# Lecture notes: a nanobody against a Bacillales antibiotic biosynthesis monooxygenase

The target is an antibiotic biosynthesis monooxygenase from Bacillales, possibly one domain of a longer protein. The binder is a nanobody of 117 residues. Structures and outcomes alike were computed, each variant being judged from its predicted complex with the target, and nothing was measured.

Target sequence: MFVKIYQYRIQPNKEEEYLEIQEKAAAIYAKHIDLKSVHIIYNANHSKWIQITWFKDEESYNRGIKLVNKEIERKKDLWQAFQSVLESRN

Starting design of the binder: QVQLQESGGGLVQPGGSLRLSCAASGSISDILAMGWYRQAPGKQRELVAAIFSFDITLYADSVKGRFTISRDNAKNTVYLQMNSLKPEDTAVYYCTAKYDFFRPDYWGQGTQVTVSS

Co-folded model of the target and the binder:
């Protein structure tokens, strides 16, 4: 198993939009990478969303991620939507 | 970890030009997107321009026709050519890199652009 963990701060009142974006993005990933599961957890202590993404293996991820990027580039509205729900500071 | 180093900011008169550069410490040939954001004092950070791995570009309406984003994969560098600068373009400009959709953005430290007489 190849696991990637991501953390995000999301703007207030954008949580539903964030989750919808994640669902659409996971569907694109699953087309090109052997995606086993995505788990999304809110950590209230640090005000962060945690995403745990399980892929079959690193080789499958490395082969497929360029194709994911190509599809996201063609659907740049999804990229823009994600950028718009993230907190504006680092 | 990837580091981004901006350069090319400064003071310029209205109507002038600047070229910002952003050098990445790693390859940019296969990343999803690189871009520039800006933030003026007391204002929200806004997207200025982005360039994707297959050279699709995006521009904010306020800079369209005046700014051009480009990249040189051999140098791992992204450029922002800023022409016909206006006082409203005054801001700290940040370079960003997004290697894939789920990874958080990498951010540079920012470079100041000031447009005034």
């Amino acid at each position: 198993m190849f696991v990637k963990i991501y953390q995000y701060r999301i703007q207030p009142n954008k949580e539903e939009e964030y989750l919808e974006i994640q669902e659409k993005a996971a569907a694109i990933y699953a087309k090109h990478i052997d995606l086993k599961s995505v788990h999304i957890i809110y950590n209230a202590n640090h005000s962060k969303w945690i995403q745990i993404t399980w892929f079959k293996d690193e080789e499958s991820y490395n082969r497929g991620i360029k194709l994911v990027n190509k599809e996201i580039e063609r659907k740049k509205d999804l990229w823009q939507a994600f950028q718009s729900v993230l907190e504006s500071r680092n | 970890q990837v580091q981004l180093q901006e350069s090319g900011g400064g003071l310029v008169q209205p109507g002038g030009s600047l070229r910002l550069s952003c050098a990445a410490s790693g390859s940019i040939s296969d990343i999803l997107a690189m871009g520039w954001y800006r933030q003026a004092p007391g204002k929200q950070r806004e997207l200025v321009a982005a360039i994707f791995s297959f050279d699709i570009t995006l521009y904010a309406d306020s800079v369209k026709g005046r700014f051009t984003i480009s990249r040189d994969n051999a140098k791992n560098t992204v450029y922002l050519q800023m022409n016909s600068l206006k006082p409203e373009d005054t801001a700290v400009y940040y370079c960003t890199a997004k290697y894939d959709f789920f990874r958080p953005d990498y951010w540079g430290q920012g470079t100041q652009v000031t447009v005034s007489s």

In the starting model, all three binding loops touched the target. In CDR3, binder Phe101 and Phe102 sat among target helix residues such as Ala25 and Tyr29, and Phe102 also reached Tyr6 on a strand. Binder Asp100, beside them, hydrogen-bonded to target Tyr29 and Tyr61. CDR2 ran along target Glu73, with binder Leu58 against Lys76, Trp79 and Gln80. In CDR1, binder Asp30 paired with target Lys66 and Leu32 lay on Asn69, Ile72 and Trp79. Framework residues Tyr37, Arg45 and Leu47 added contacts at the edge.

Each round made one or more substitutions in the template, meaning the best design so far. A variant predicted to be better became the next template; otherwise the template stayed.

1. Change: F54W + Y99F. Effect on the binder's predicted hold on the target: much looser. In the template, CDR2 residue Phe54 lay against target Lys70 and Glu73, and its backbone hydrogen-bonded to Glu73. Tyr99 in CDR3 used only its backbone, bonding to target Asn69. The variant had no reliable predicted placement. Tryptophan's extra bulk may have fitted poorly at 54, but the two substitutions were not separated. The template stayed.

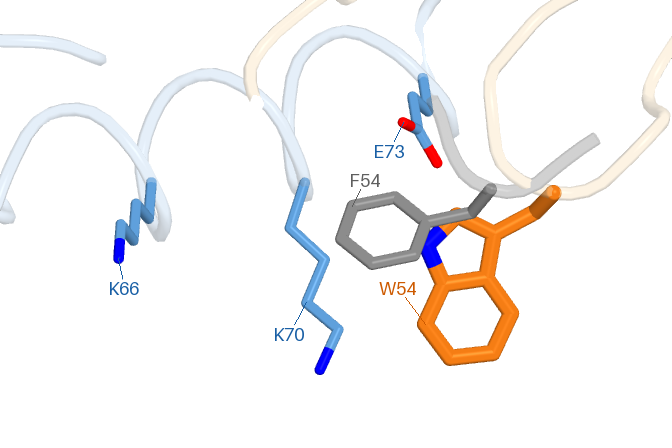
Close-up of F54W near target Lys66, Lys70 and Glu73, with the old side chain in gray, the new one in orange and the target's residues in blue. Throughout, dashed lines are the polar contacts of just the one model drawn; some don't hold up in repeat predictions, and the text doesn't count them.

2. What D55I does, basically, is reduce predicted binding, and by a wide margin. Asp55, in CDR2, had met target Glu73 through a backbone hydrogen bond. With isoleucine there, the model no longer gave a trustworthy pose. A likely reason is that a bulky, greasy side chain gains little beside a charged glutamate. The template was kept.

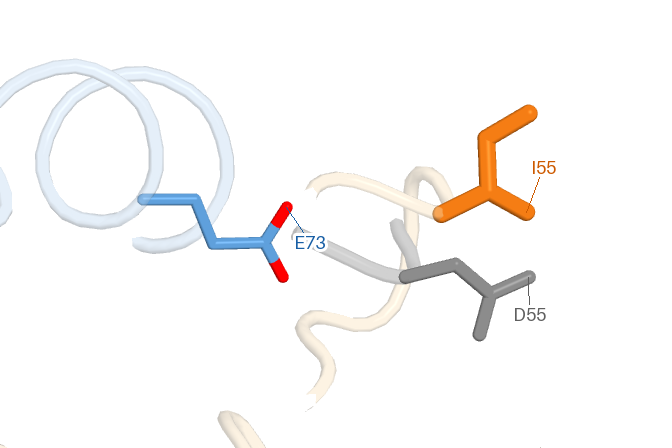
Close-up of D55I beside target Glu73.

3. The F54I + F101W mutation was predicted to compromise affinity for the target severely. Phe101, in CDR3, was a central contact: its ring touched target Ile21, Ala25, Tyr29, Ile72, Leu78 and Phe82, and its backbone bonded to Tyr29. Phe54 lay out on Lys70 and Glu73. The variant's pose could not be trusted. Tryptophan may have been too large for the space Phe101 filled, though F54I could share the blame. The template was unchanged.

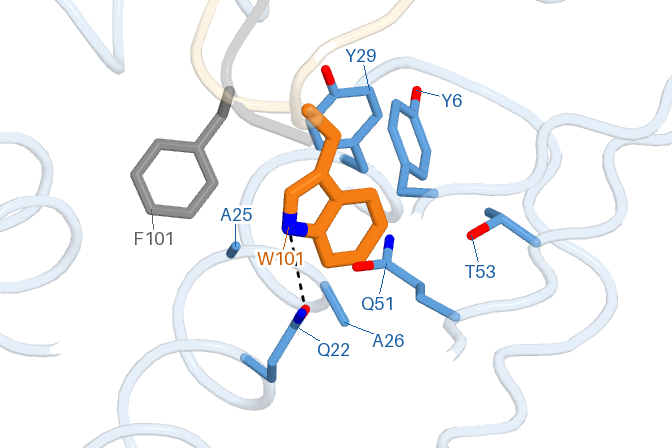
Close-up of F101W with target Tyr6, Gln22, Ala25, Ala26, Tyr29, Gln51 and Thr53.

4. Predicted affinity for the target after F102G + R103G: greatly reduced. Both residues are in CDR3. Phe102 had packed on target Tyr6, Gln22, Ala25, Tyr29 and Gln51, with backbone bonds to Tyr8 and Tyr29, while Arg103 touched only Tyr6. No dependable pose came out of the model. Glycine has no side chain to replace the phenylalanine ring, which probably mattered, although the pair was tested together. The template carried over.

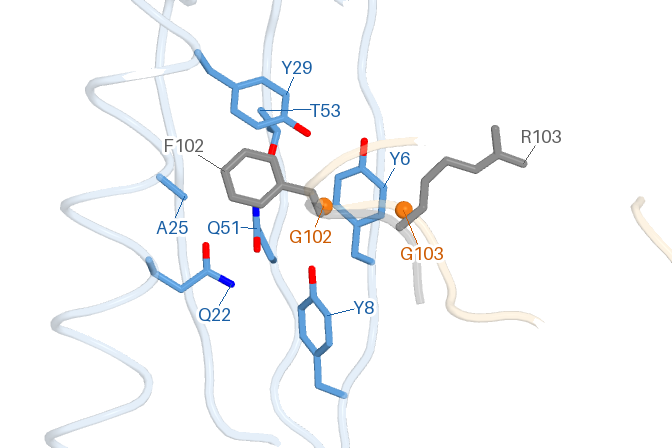
Close-up of F102G and R103G, laid onto the earlier design's pose, with target Tyr6, Tyr8, Gln22, Ala25, Tyr29, Gln51 and Thr53.

5. Modeling suggested that, upon D30Y + L58N, the binder lost a great deal of affinity for the target. Asp30, in CDR1, had formed a salt bridge with target Lys66 and a backbone bond to Asn69. Leu58, in CDR2, had packed on Lys76, Trp79 and Gln80. The new pose was uncertain. Tyrosine lacks the negative charge that suited Lys66, and asparagine is less greasy than leucine; either change could have hurt. The template stayed in place.

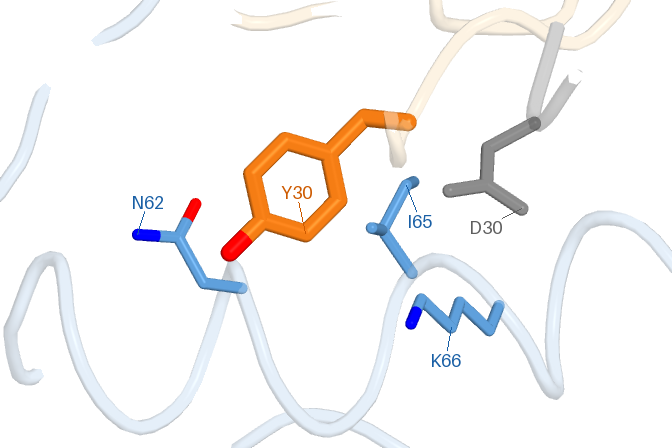
Close-up of D30Y near target Asn62, Ile65 and Lys66.

6. Change: F102Y. Effect on the binder's predicted hold on the target: far looser. This was a small substitution, adding one hydroxyl to the CDR3 ring that lay among target Tyr6, Gln22, Ala25, Tyr29 and Gln51. Even so, the model lost its confident placement. The added polar group was perhaps poorly accommodated where the plain ring had packed closely. The template did not change.

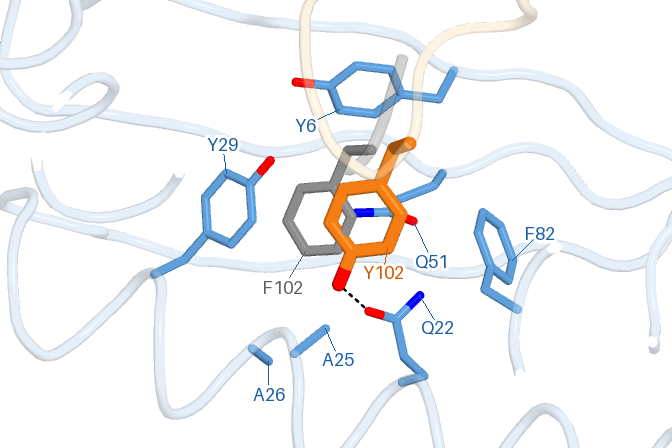
Close-up of F102Y with target Tyr6, Gln22, Ala25, Ala26, Tyr29, Gln51 and Phe82.

7. What F101N + F102E does, basically, is cut predicted binding heavily. Both CDR3 rings were replaced by polar side chains, and the binder was modeled in a different position. There, Asn101 touched target Lys4 and its side chain bonded to the backbone of Ile5, while Glu102 made no lasting contact. Losing two aromatic groups from a largely greasy surface is the probable cause, but their shares cannot be divided. The template was retained.

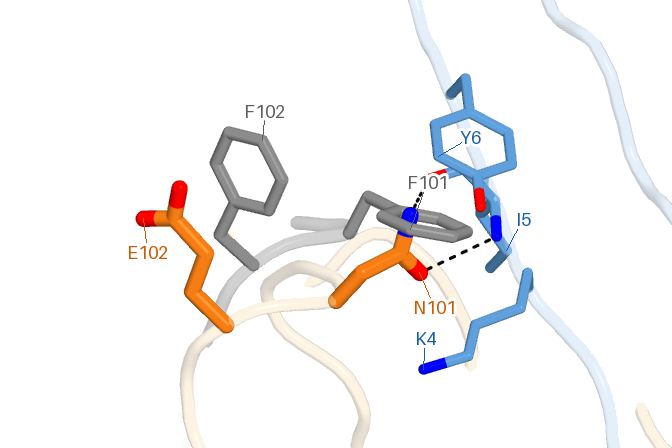
Close-up of F101N and F102E near target Lys4, Ile5 and Tyr6, with the old binder laid onto the new pose.

8. The D30Y + F52Y mutation was predicted to compromise affinity for the target badly. Asp30 in CDR1 had its salt bridge to target Lys66; Phe52 in CDR2 packed on Glu73 and Trp79. The variant was not placed with any confidence. As in round 5, D30Y removed a charge opposite to that of Lys66, but here too it had a partner, so its own effect remained open. The template went forward as before.

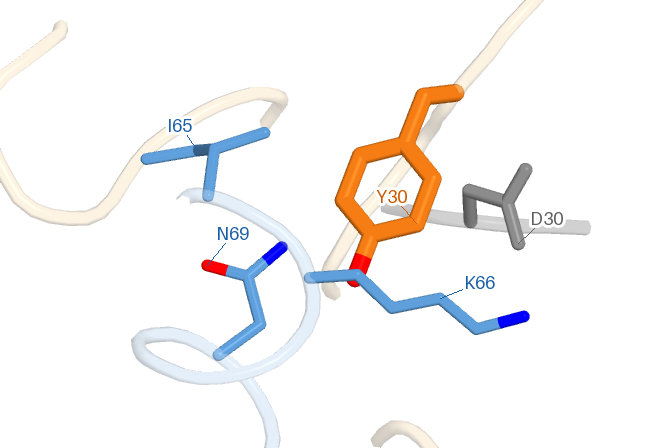
Close-up of D30Y, laid onto the earlier design's pose, with target Ile65, Lys66 and Asn69.

9. Predicted affinity for the target after A33T + P104A: strongly reduced. Ala33, in CDR1, had packed on target Trp79, and Pro104, in CDR3, on Tyr6. The prediction offered no pose worth reading in detail. Threonine is larger and more polar than alanine, which may have suited the contact with Trp79 badly, while P104A trimmed a greasy side chain. The two effects could not be told apart. The template held.

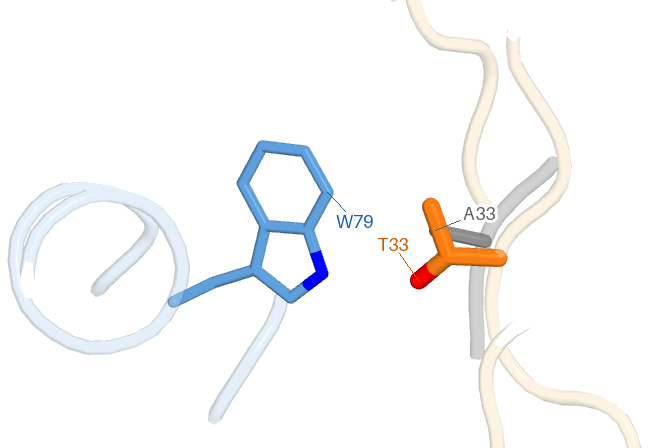
Close-up of A33T, laid onto the earlier design's pose, with target Trp79.

10. Modeling suggested that, upon L32I + D100S, the binder lost much of its affinity for the target. Leu32, in CDR1, had packed on target Asn69, Ile72 and Trp79. Asp100, in CDR3, had hydrogen-bonded to Tyr29 and Tyr61 and touched Ile65. The resulting placement was unreliable. Serine is shorter than aspartate and uncharged, so it may have served the two tyrosines less well, but L32I may also have contributed. The template remained.

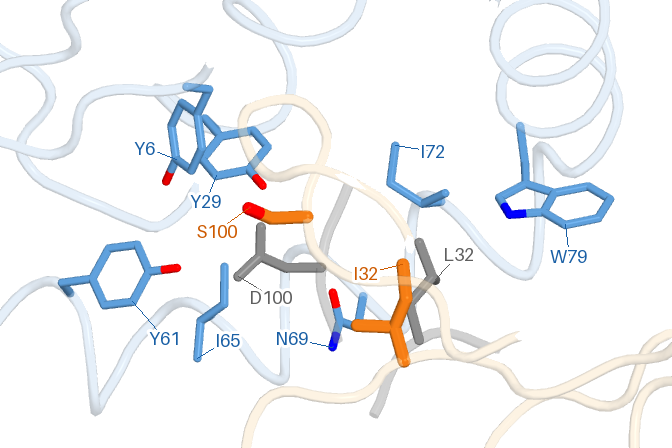
Close-up of L32I and D100S, laid onto the earlier design's pose, with target Tyr6, Tyr29, Tyr61, Ile65, Asn69, Ile72 and Trp79.

11. Change: D55G. Effect on the binder's predicted hold on the target: tighter. Gly55 kept the CDR2 backbone hydrogen bond to target Glu73, which never depended on the aspartate side chain. Elsewhere, Asp30 lost its backbone bond to Asn69 and Ala33 its contact with Trp79, so the contacts do not explain the gain. D55G became the new template.

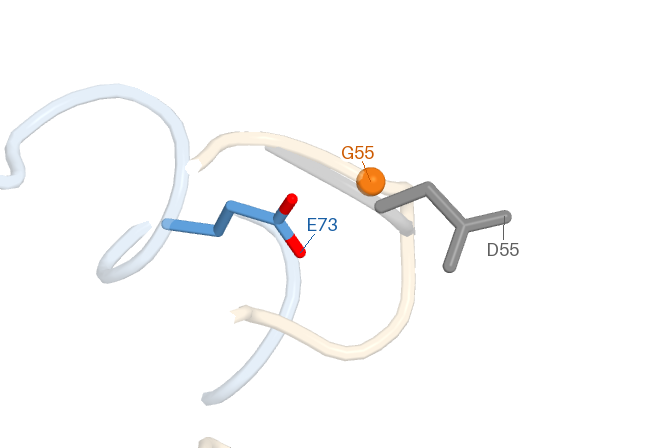
Close-up of D55G beside target Glu73.

12. What L32I + L58P does, basically, is reduce predicted binding by a large amount. Ile32 kept target Asn69 but lost Ile72 and Trp79. Pro58 retained only a marginal contact with Lys76, giving up Trp79 and Gln80. Asp30's salt bridge with Lys66 and Tyr37's bond to Gln83 also went, though Asp100 gained contact with Tyr6. The loss of greasy packing around Trp79 is a plausible cause, shared between the two substitutions. The D55G template stayed.

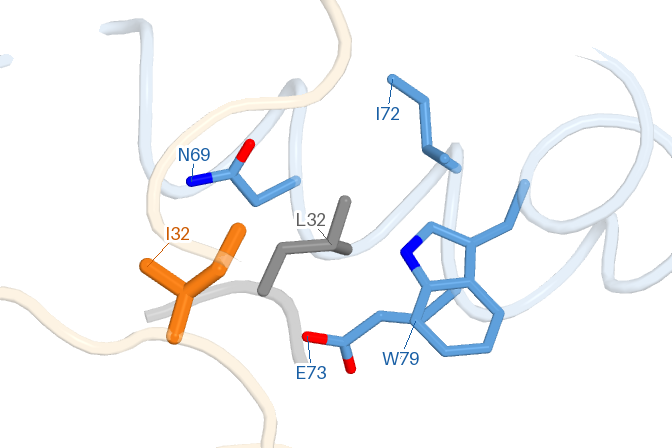
Close-up of L32I with target Asn69, Ile72, Glu73 and Trp79.

13. The I56Y + F101N mutation was predicted to compromise affinity for the target drastically. Ile56, in CDR2, had packed on target Glu73 and Lys76; in a shifted pose, Tyr56 lay on Ile41 and Ile52 instead. Asn101 touched Tyr6, and its side chain bonded to the backbone of Gln7. Swapping the Phe101 ring for a small polar group probably weakened the greasy packing, but I56Y was changed too. The D55G template was kept.

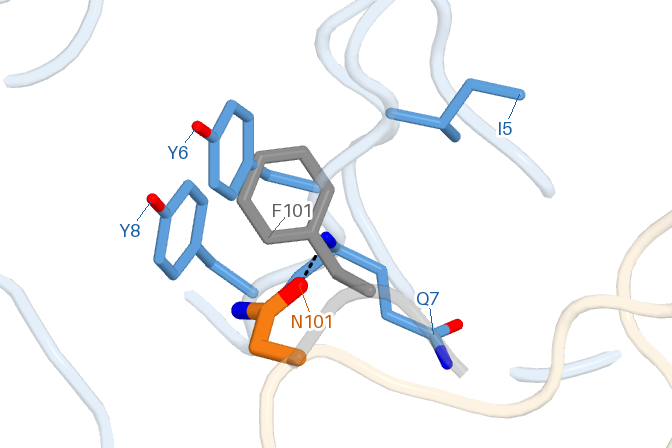
Close-up of F101N near target Ile5, Tyr6, Gln7 and Tyr8, with the old binder laid onto the new pose.

14. Predicted affinity for the target after F102H: sharply reduced. Histidine kept an aromatic ring at this CDR3 position, but a smaller and more polar one than the phenylalanine that had packed on target Tyr6, Gln22, Ala25, Tyr29 and Gln51. The model found no secure placement. Polarity is again the likeliest objection, since this was a single substitution. D55G remained the template.

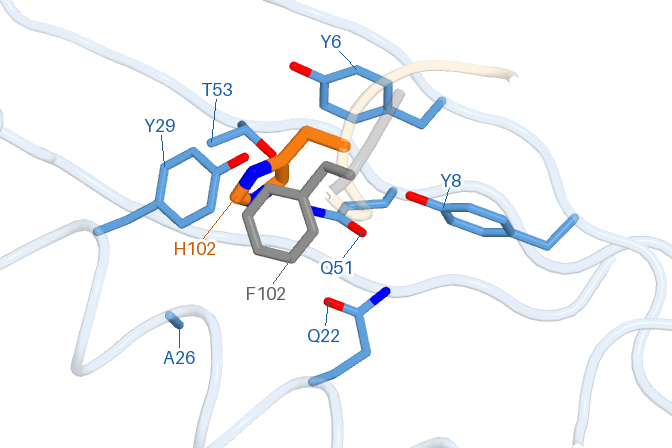
Close-up of F102H, laid onto the earlier design's pose, with target Tyr6, Tyr8, Gln22, Ala26, Tyr29, Gln51 and Thr53.

15. Modeling suggested that, upon D100E + R103G, the binder gained affinity for the target. Glu100 kept the hydrogen bonds to target Tyr29 and Tyr61, added one to Tyr6 and formed a salt bridge with Lys4. Gly103, like Arg103 before it, made only a faint contact with Tyr6. The longer acidic side chain probably helped by reaching Lys4, although R103G was not tested alone. Both substitutions entered the new template, alongside D55G.

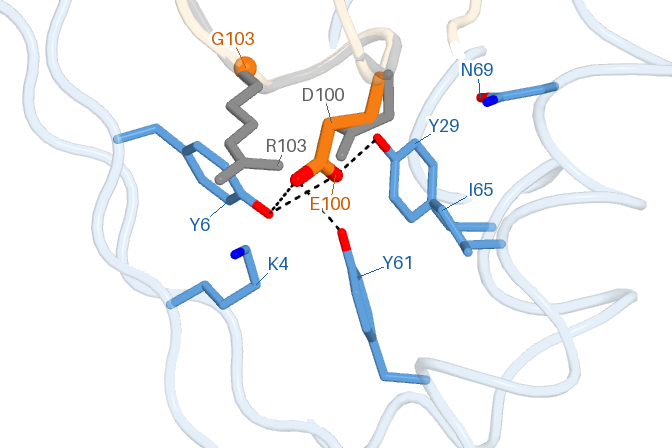
Close-up of D100E and R103G with target Lys4, Tyr6, Tyr29, Tyr61, Ile65 and Asn69.

16. Change: F54K + I56T. Effect on the binder's predicted hold on the target: tighter. Lys54 still lay against target Lys70 and Glu73 and kept its backbone bond to Glu73, despite the like charge of Lys70. Thr56 kept its backbone bond to Glu73 and added one from its side chain. Asp30 lost its contacts with Lys66 and Asn69. Polar side chains probably suited charged Glu73 better, but the pair's shares are unknown. Both substitutions joined the template.

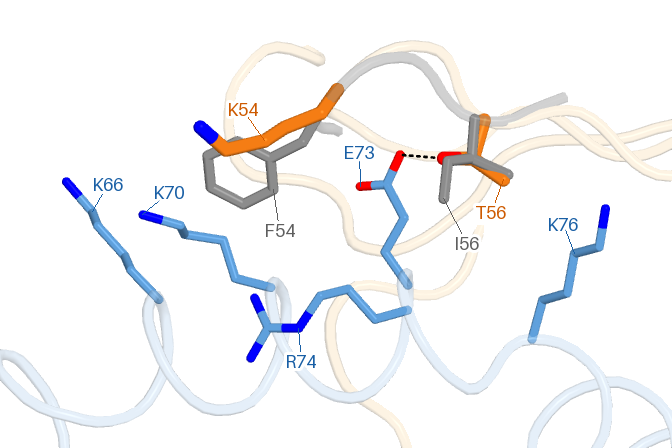
Close-up of F54K and I56T with target Lys66, Lys70, Glu73, Arg74 and Lys76.

17. What S53T + G55E does, basically, is leave predicted binding about as it was. Ser53 had bonded to target Glu73 through its side chain; Thr53 did so through its backbone. Glu55 kept the backbone bond that Gly55 had made. With Glu73 still held at both positions, little change is unsurprising, even though Glu55 brought a like charge nearby. Neither substitution was carried forward.

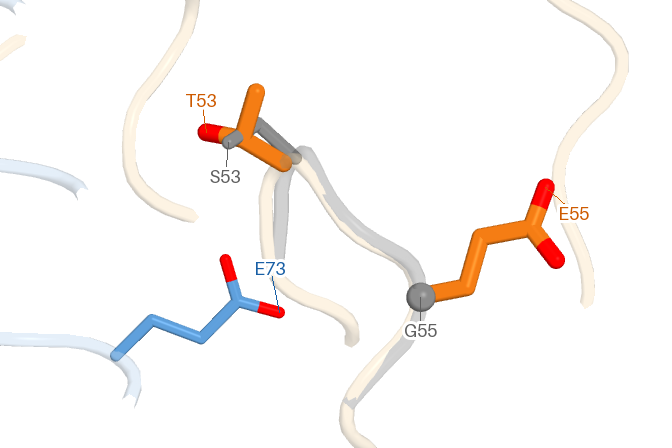
Close-up of S53T and G55E beside target Glu73.

The best design overall was therefore the template from round 16, carrying F54K, D55G, I56T, D100E and R103G. It was predicted to be far better than the starting design, with a confidently modeled interface.

Final design of the binder: QVQLQESGGGLVQPGGSLRLSCAASGSISDILAMGWYRQAPGKQRELVAAIFSKGTTLYADSVKGRFTISRDNAKNTVYLQMNSLKPEDTAVYYCTAKYEFFGPDYWGQGTQVTVSS

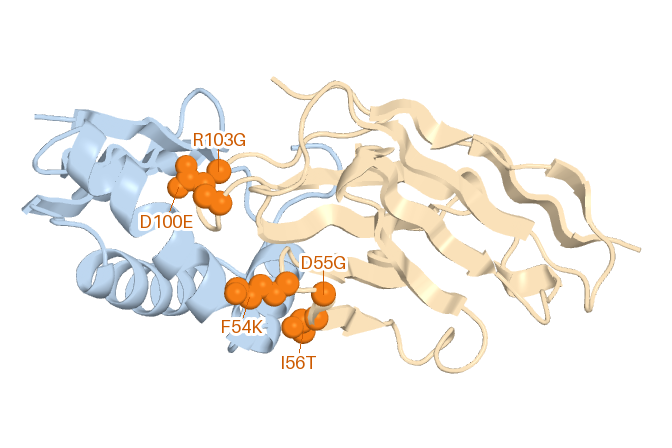
The whole final complex, with the target in pale blue, the binder in pale orange and the side chains that differ from the start as orange spheres.

What does this target want from a binder? The predictions favor phenylalanine at 102, packed among target Tyr6, Ala25 and Tyr29. Tyrosine and histidine each failed there alone in the model, and glycine and glutamate failed in company. Phenylalanine at 101 also looks important, though tryptophan and asparagine were tried only alongside other substitutions.

At 100, an acidic side chain facing target Lys4, Tyr6, Tyr29 and Tyr61 is favored, with glutamate ahead of aspartate, subject to the doubt left by R103G. Position 103 seems to need little, since glycine was accepted there in a better design.

Along target Glu73, the predictions favor polar side chains at 54 and 56 and intact backbone bonds. Position 55 accepted glycine, and glutamate beside S53T, but isoleucine there was predicted to be very harmful. Around target Trp79, it seems wise to keep Leu32, Ala33 and Leu58, although every substitution at those positions had a partner. The evidence on Asp30 is mixed: both rounds with D30Y went badly, yet the final design dropped the contact with Lys66. The main things to avoid are polar replacements for the two CDR3 phenylalanines and bulky greasy groups beside Glu73.